Designing a minibinder against a UspA domain-containing protein

The binder covers a strand near the target's C-terminus, the face of a neighbouring helix and the N-terminal tip, a largely hydrophobic surface with charges at its rim. The target is a UspA domain-containing protein from Pseudomonadota.

Target sequence: MYRRILVPTDGSPLSEAAVDAAIDFAQVRGSEIVALGVAVPEPSFQSLEGAMAYDPGLQVDVLLDHAQKHVDAIAARAQKAGLPCTPVTYSALDAAEAIVETARQHHCDLIIMGSHGRRGLSRLLAGSVTQAVLAHAPAPVMVLRPAAHEEGS

Starting binder, 67 residues: EEDYEYIDPDVPPDIIYFQIGNDVEAAEEFLSIMREISRRRKIPLLVIVKFKNGRVIERRFYPKKNQ

The two are predicted to dock like this:
């Protein structure tokens, strides 16, 4: 079991920790990695002041380009560790649905993700995207929480 | 099953594993892999196992102290 691991990333420090954990896990188990970048358009009035803000389709293209760069970097890290990695990008209004559908389509048998996305910490066990994934996941989910204290020296 | 130490529920977990159904073998394999990672990285990891399908059974696992 645990032959193909889905790792969603949004470029946050916690998602980067999830990628590190996925690589460590895959190195022990001999797993393949599917790196998923989801481009979620945000309605931000401050971002509308730039040249890209006059066209919502251009916003999506920029977000997809950033997501592609993240997953390509993850694929390069996985290859350096001797692991197969399939980079995937997805544009969606519902990040949890994109995660669940990608896990199904790629036959992932483990999802490794952070407890929270870019919105920071909460008393809740998991943020809204993570909670939605847990409700519908077709495979076990490993959830990482932010570190509360420093490691070593 | 006593390879792990049950930990105070007030200690925040590093990692939470949510299993599908009651697949105990999958959960045990997951914990075995996490223990090996902990040994290679030389850091302790706190892991909680929870069921998803309408039942939540919270179990806290901490690799026993080195020796």
């Amino acid at each position: 079991m645990y032959r193909r691991i889905l790792v969603p990333t949004d470029g946050s420090p916690l998602s980067e920790a999830a990628v590190d954990a996925a690589i460590d896990f895959a190195q022990v188990r001999g797993s393949e990695i599917v790196a998923l970048g989801v481009a979620v358009p945000e309605p931000s009035f401050q971002s509308l002041e730039g040249a890209m803000a006059y066209d919502p389709g251009l916003q999506v293209d920029v977000l997809l380009d950033h997501a592609q760069k993240h997953v390509d970097a993850i694929a390069a890290r996985a290859q350096k560790a001797g692991l197969p990695c399939t980079p995937v990008t997805y544009s969606a209004l519902d990040a949890a649905e994109a995660i669940v559908e990608t896990a199904r389509q790629h036959h992932c048998d483990l999802i490794i993700m952070g407890s929270h996305g870019r919105r920071g910490l909460s008393r809740l066990l998991a943020g809204s995207v993570t909670q939605a994934v847990l409700a519908h996941a077709p495979a076990p989910v490993m959830v990482l929480r932010p570190a509360a204290h420093e490691e070593g020296s | 099953e006593e390879d792990y130490e049950y930990i105070d529920p007030d200690v925040p977990p590093d990692i939470i594993y949510f299993q599908i159904g009651n697949d105990v073998e999958a959960a045990e394999e997951f914990l075995s892999i996490m223990r090996e990672i902990s040994r290679r990285r030389k850091i302790p990891l706190l892991v909680i196992v929870k069921f998803k399908n309408g039942r939540v059974i919270e179990r806290r696992f901490y690799p026993k102290k080195n020796q």

Binder residues 14 to 18 pair with the target strand from V141 to R145, while a binder helix lies across target Y2, F25 and V28. All structures and effects here are a prediction model's expectations, and real binding may differ. Each design mutates the parent, the best binder so far. Residues belong to the binder unless marked as the target's.

1. F18G removes a ring that rests on target L134 and V143, and E29Q neutralises the salt-bridge partner of target R29. The design underperforms the parent in silico. G18 keeps its backbone hydrogen bond, but the packing and salt bridge are gone, and either loss could be responsible.

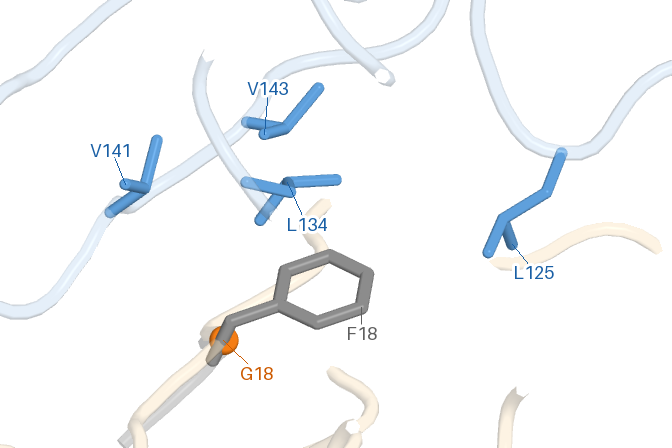
F18G beside target L134, V141 and V143, with the old side chain gray, the new one orange and target residues blue. Each close-up shows one of several predicted models, with close polar atoms joined by dashes; the text counts only contacts that most of the models share.

2. E29R reverses the charge facing target R29, while F30I replaces a ring lying against target Y2, F25 and M142. This is predicted to be very harmful. No reliable binding pose emerges, so charge repulsion and poorer hydrophobic filling are only plausible explanations.

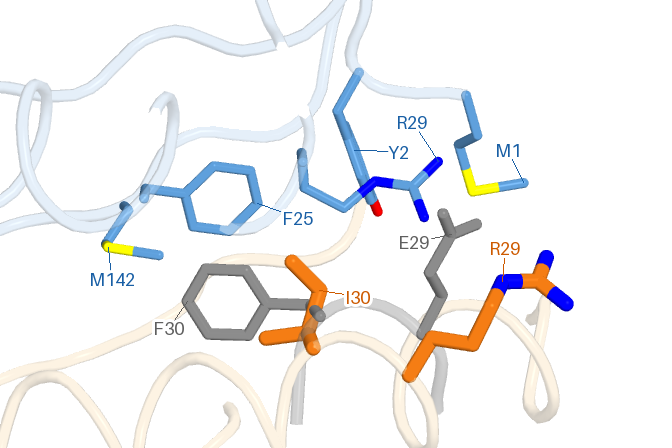
F30I and E29R with target Y2, F25, R29 and M142.

3. D23I alters a loop residue that grazes target M1, and R40F a helix residue resting on target V28. The pair underperforms in silico. I23 makes no lasting contact, F40 meets target A21, and R39 takes over R41's salt bridge to target D24. The ring may disturb how this end of the helix sits.

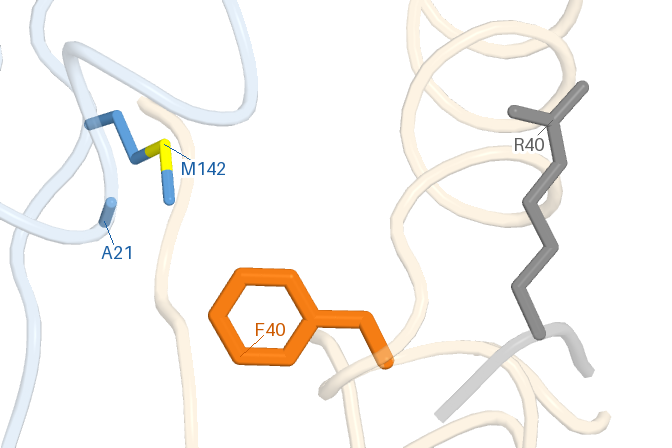
R40F near target A21 and M142, with the old binder laid onto the new pose.

4. P13Y changes a strand residue that brushes target R145. A26E changes a helix residue that touches target M1 and hydrogen-bonds through its backbone to target Y2. The design far outperforms the parent in silico, and both mutations are carried forward. E26 keeps alanine's contacts, and Y13 only skims target R145 and A147. The strand pairing slips, however, so that I15 replaces D14 in bonding to target R145. The local contacts do not explain the gain, and neither mutation can be credited alone.

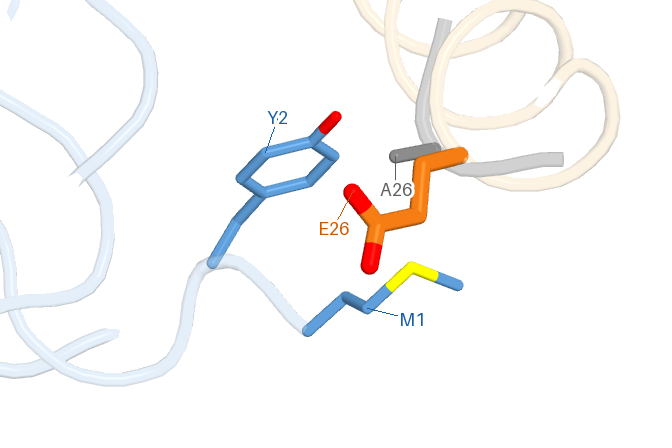
A26E beside target M1 and Y2.

5. F30M and M34F exchange two side chains that share target F25 and M142, with F30 also reaching target Y2. The swap is predicted to be harmful. Both positions keep their partners although the pose shifts, which suggests that shape matters here as well as hydrophobicity.

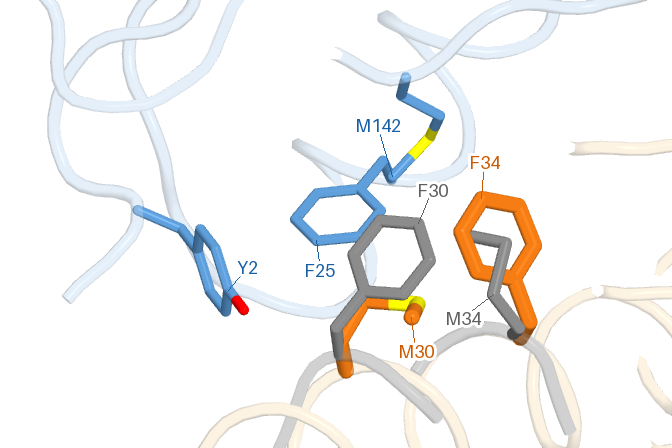
F30M and M34F with target Y2, F25 and M142.

6. E5K reverses a loop charge with no stable target contact, and E26D shortens the residue on target M1 and Y2. In silico, the result underperforms badly. The pose moves, and neither new residue holds a contact. Aspartate, with its charge close to the backbone, may suit the target's N-terminus less well than glutamate or alanine.

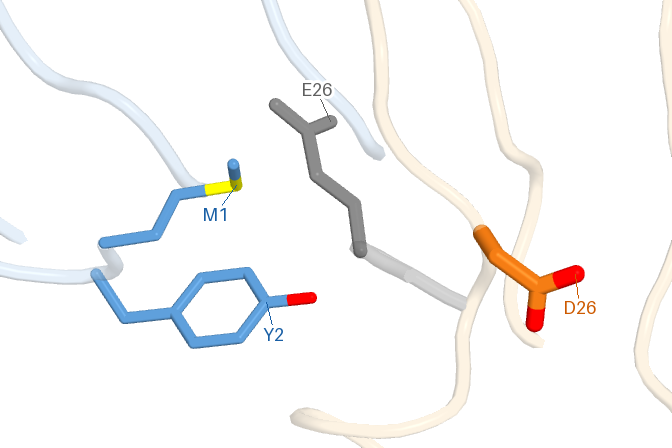
E26D beside target M1 and Y2.

7. Y6S and I7Y change two loop residues that have no regular partner on the target. They are predicted to be harmless but bring no gain, so the parent stays. The new residues are equally unengaged, probably because this stretch lies outside the interface.

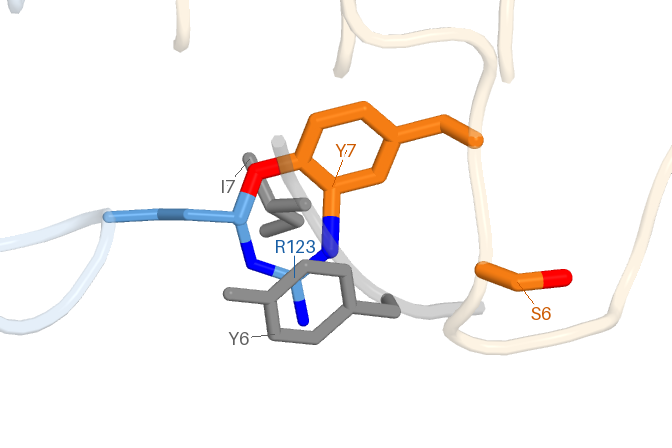
I7Y and Y6S with target R123, the old binder superimposed on the new pose.

8. Y17W enlarges a strand residue lying on target L125 and V143, and F30H puts a polar ring where phenylalanine meets target Y2, F25 and M142. The design underperforms by a wide margin in silico. It cannot be placed on the target with confidence. Crowding at position 17 or buried polarity at 30 could be the cause.

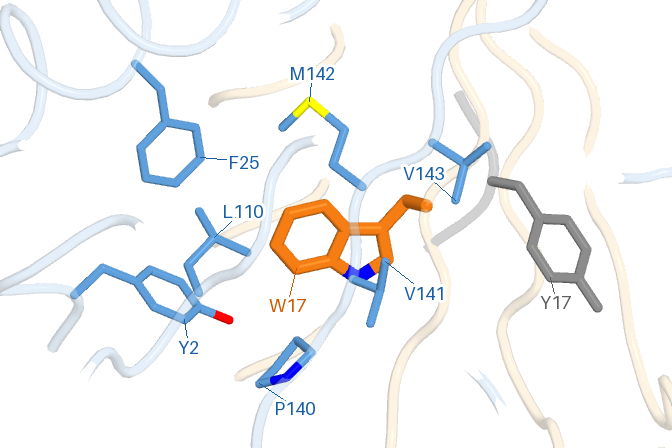
Y17W with target Y2, F25, L110 and P140 to V143.

9. Y17G strips away the side chain on target L125 and V143, and R40H replaces the one on target V28. The predicted harm is large. In a shifted pose, G17 only grazes target M142 and V143, and H40 loses contact. Glycine offers little packing and favors strands poorly, which may loosen the pairing.

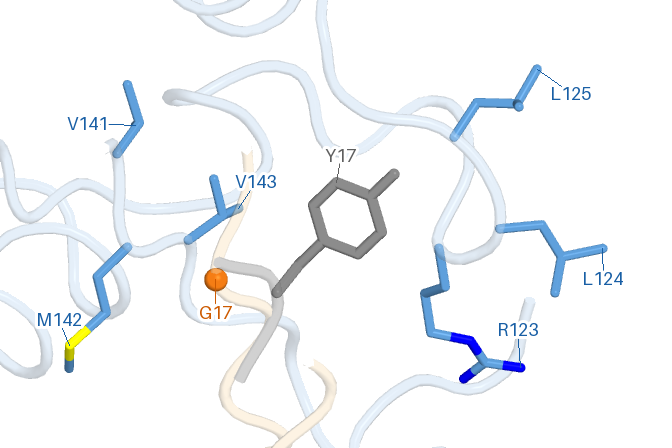
Y17G with target L125 and V141 to V143.

10. P9G changes a loop residue without lasting target contact, and F18H replaces a ring that in this parent touches target Y2 and P140 to M142. The design outperforms the parent in silico and takes its place. G9 stays free, while H18 lies on target L134 and V143 and forms a backbone hydrogen bond with target V141. The original strand pairing returns, and Y13 now reaches target A17. Histidine may favor this arrangement by offering a flat ring that tolerates solvent, though P9G could also contribute.

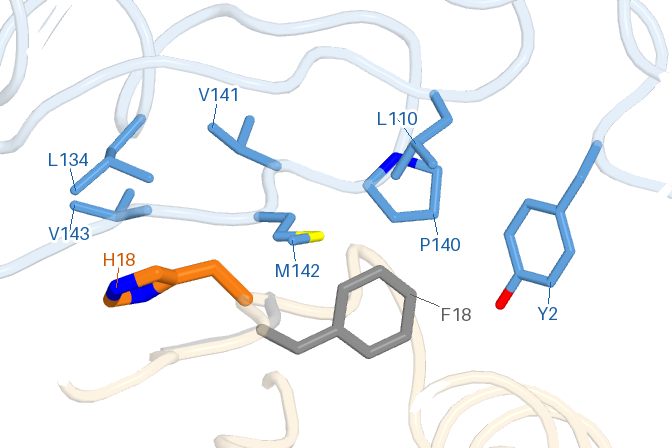
F18H with target Y2, L134 and P140 to V143.

11. Y13W enlarges the ring now set against target L14, A17 and P146, and R41L removes the charge paired with target D24. Together they are predicted to be very harmful. W13 merely brushes target R145, and L41 touches target D24 without a salt bridge. Tryptophan may not fit tyrosine's site, and leucine is a poor neighbour for an acid.

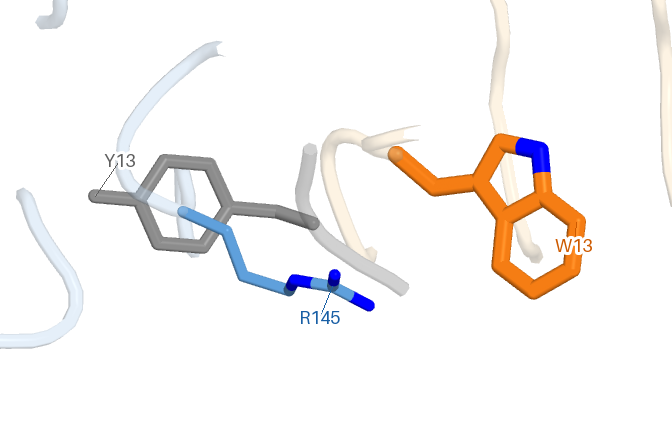
Y13W near target R145, with the old binder overlaid on the new pose.

12. E26D shortens the side chain on target M1, and F30R brings a charge to the contact with target Y2, F25 and M142. This design strongly underperforms in silico. D26 hardly reaches target Y2. R30 hydrogen-bonds to that tyrosine and meets target P140, but leaves target F25 and M142. The new bond probably cannot repay the lost hydrophobic packing.

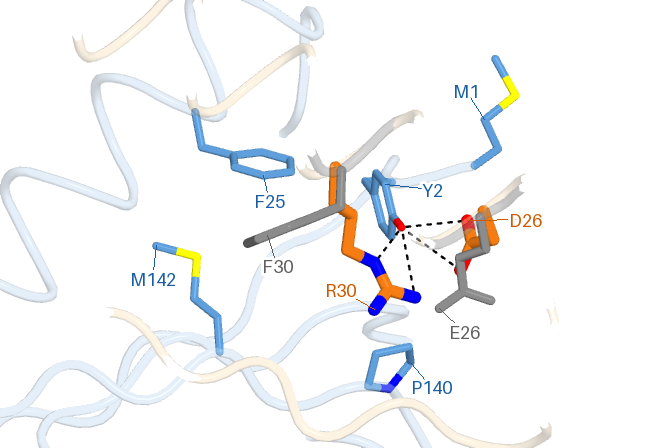
F30R and E26D with target M1, Y2, F25, P140 and M142.

13. E26A restores the original residue at the contact with target M1, and R41S truncates the salt-bridge partner of target D24. Predictions mark the pair as very harmful. A26 still touches target M1 and bonds through its backbone to target Y2, while S41 loses contact. The cost may come from losing glutamate, uncovering target D24, or both.

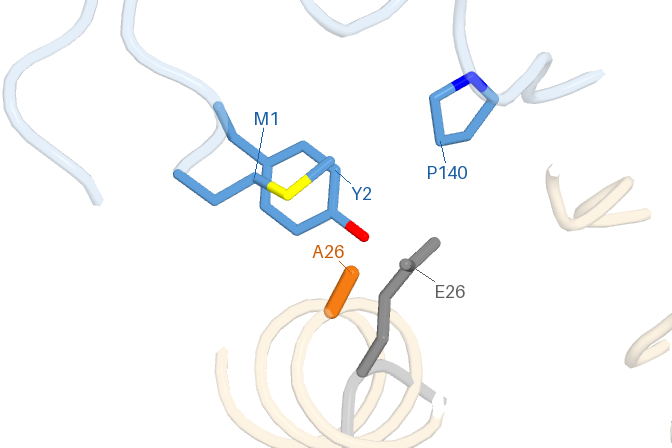
E26A with target M1, Y2 and P140.

14. Q19L changes a loop residue that skims target P140, and F30M replaces the ring on target Y2, F25 and M142. The combination underperforms in silico. L19 remains peripheral, while M30 keeps the ring's partners and adds target L110. These contacts show no obvious defect, but a flexible chain may match the target's aromatic residues less well than a rigid ring.

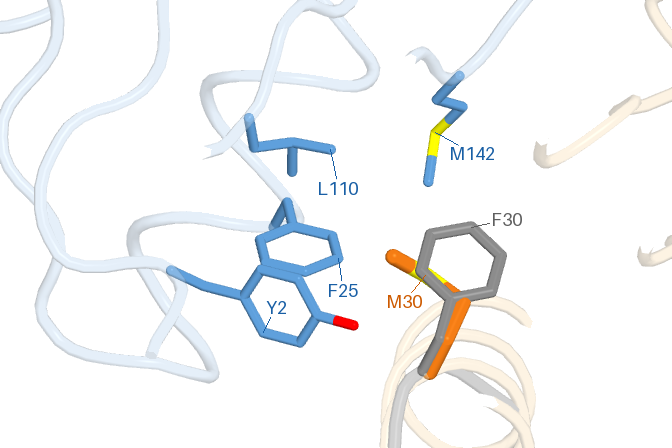
F30M with target Y2, F25, L110 and M142.

15. I33T puts a smaller, more polar residue against target Y2, F25, V28 and R29, and E36Q neutralises a residue on target V28. The design is about level with the parent in silico and is not kept. Both positions retain their partners except target Y2, which also loses its packing with E29 and F30. Threonine's branched shape probably preserves enough of isoleucine's fit.

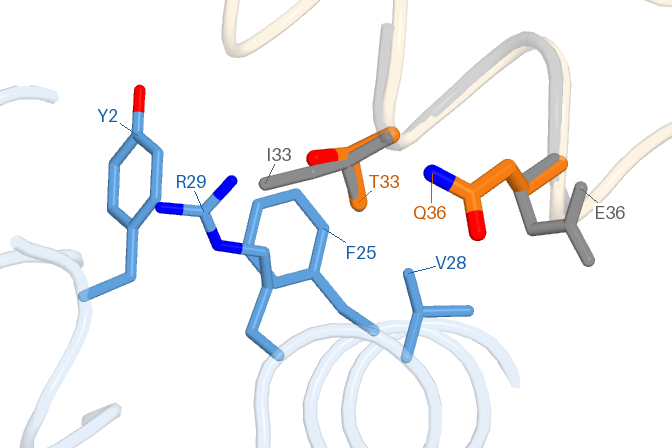
I33T and E36Q with target Y2, F25, V28 and R29.

16. R40Q and R41Q neutralise the arginines that respectively rest on target V28 and pair with target D24. The change is predicted to be harmless, and the parent is retained. Q40 only brushes target V28, while Q41 still lies against target D24. The salt bridge therefore seems dispensable, perhaps provided a long polar side chain remains.

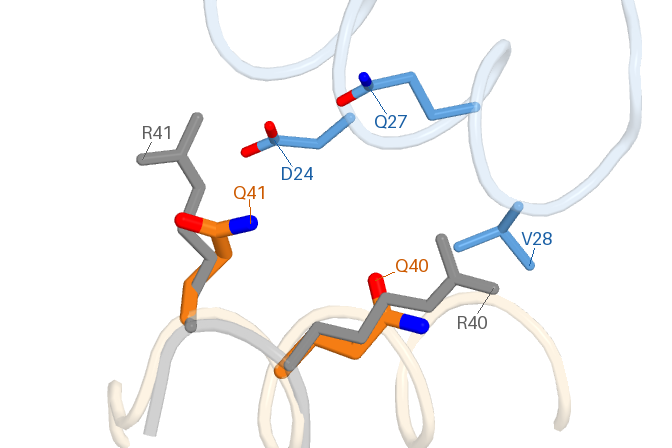
R41Q and R40Q with target D24, Q27 and V28.

The best binder overall is design 10, carrying P9G, P13Y, F18H and A26E. It far outperforms the starting binder in silico, and its interface is predicted with confidence.

Final sequence: EEDYEYIDGDVPYDIIYHQIGNDVEEAEEFLSIMREISRRRKIPLLVIVKFKNGRVIERRFYPKKNQ

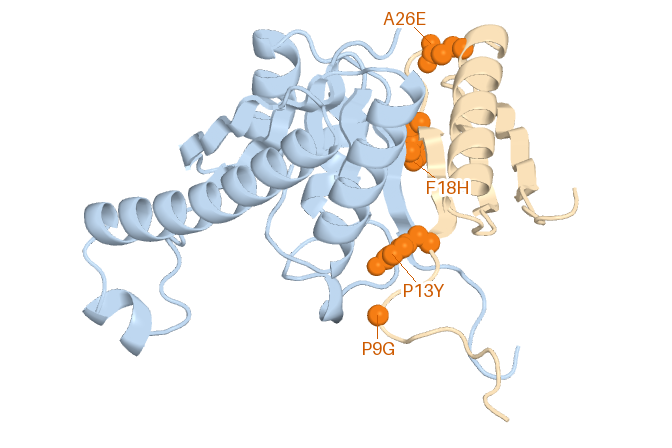
The final complex, with the target pale blue, the binder pale orange and side chains that differ from the start as orange spheres.

The predictions favor a binder strand whose backbone pairs with target V141, V143 and R145 and which carries three rings: tyrosine at 13 against target L14, A17 and P146, tyrosine at 17 against target Y2, P140 and M142, and histidine at 18 against target L134 and V143. On the helix, they favor glutamate at 26 beside target M1, phenylalanine at 30 on target Y2, F25 and M142, and a long polar residue at 41 beside target D24. E29 and M34 are also best retained.

Positions 6 and 7 appear tolerant, as do 33, 36 and 40 to modest changes. The predictions disfavor glycine at 17 or 18, tryptophan at 13 or 17, aspartate at 26, and every tested replacement of F30. Because mutations always come in pairs here, each of these single-position preferences remains an inference.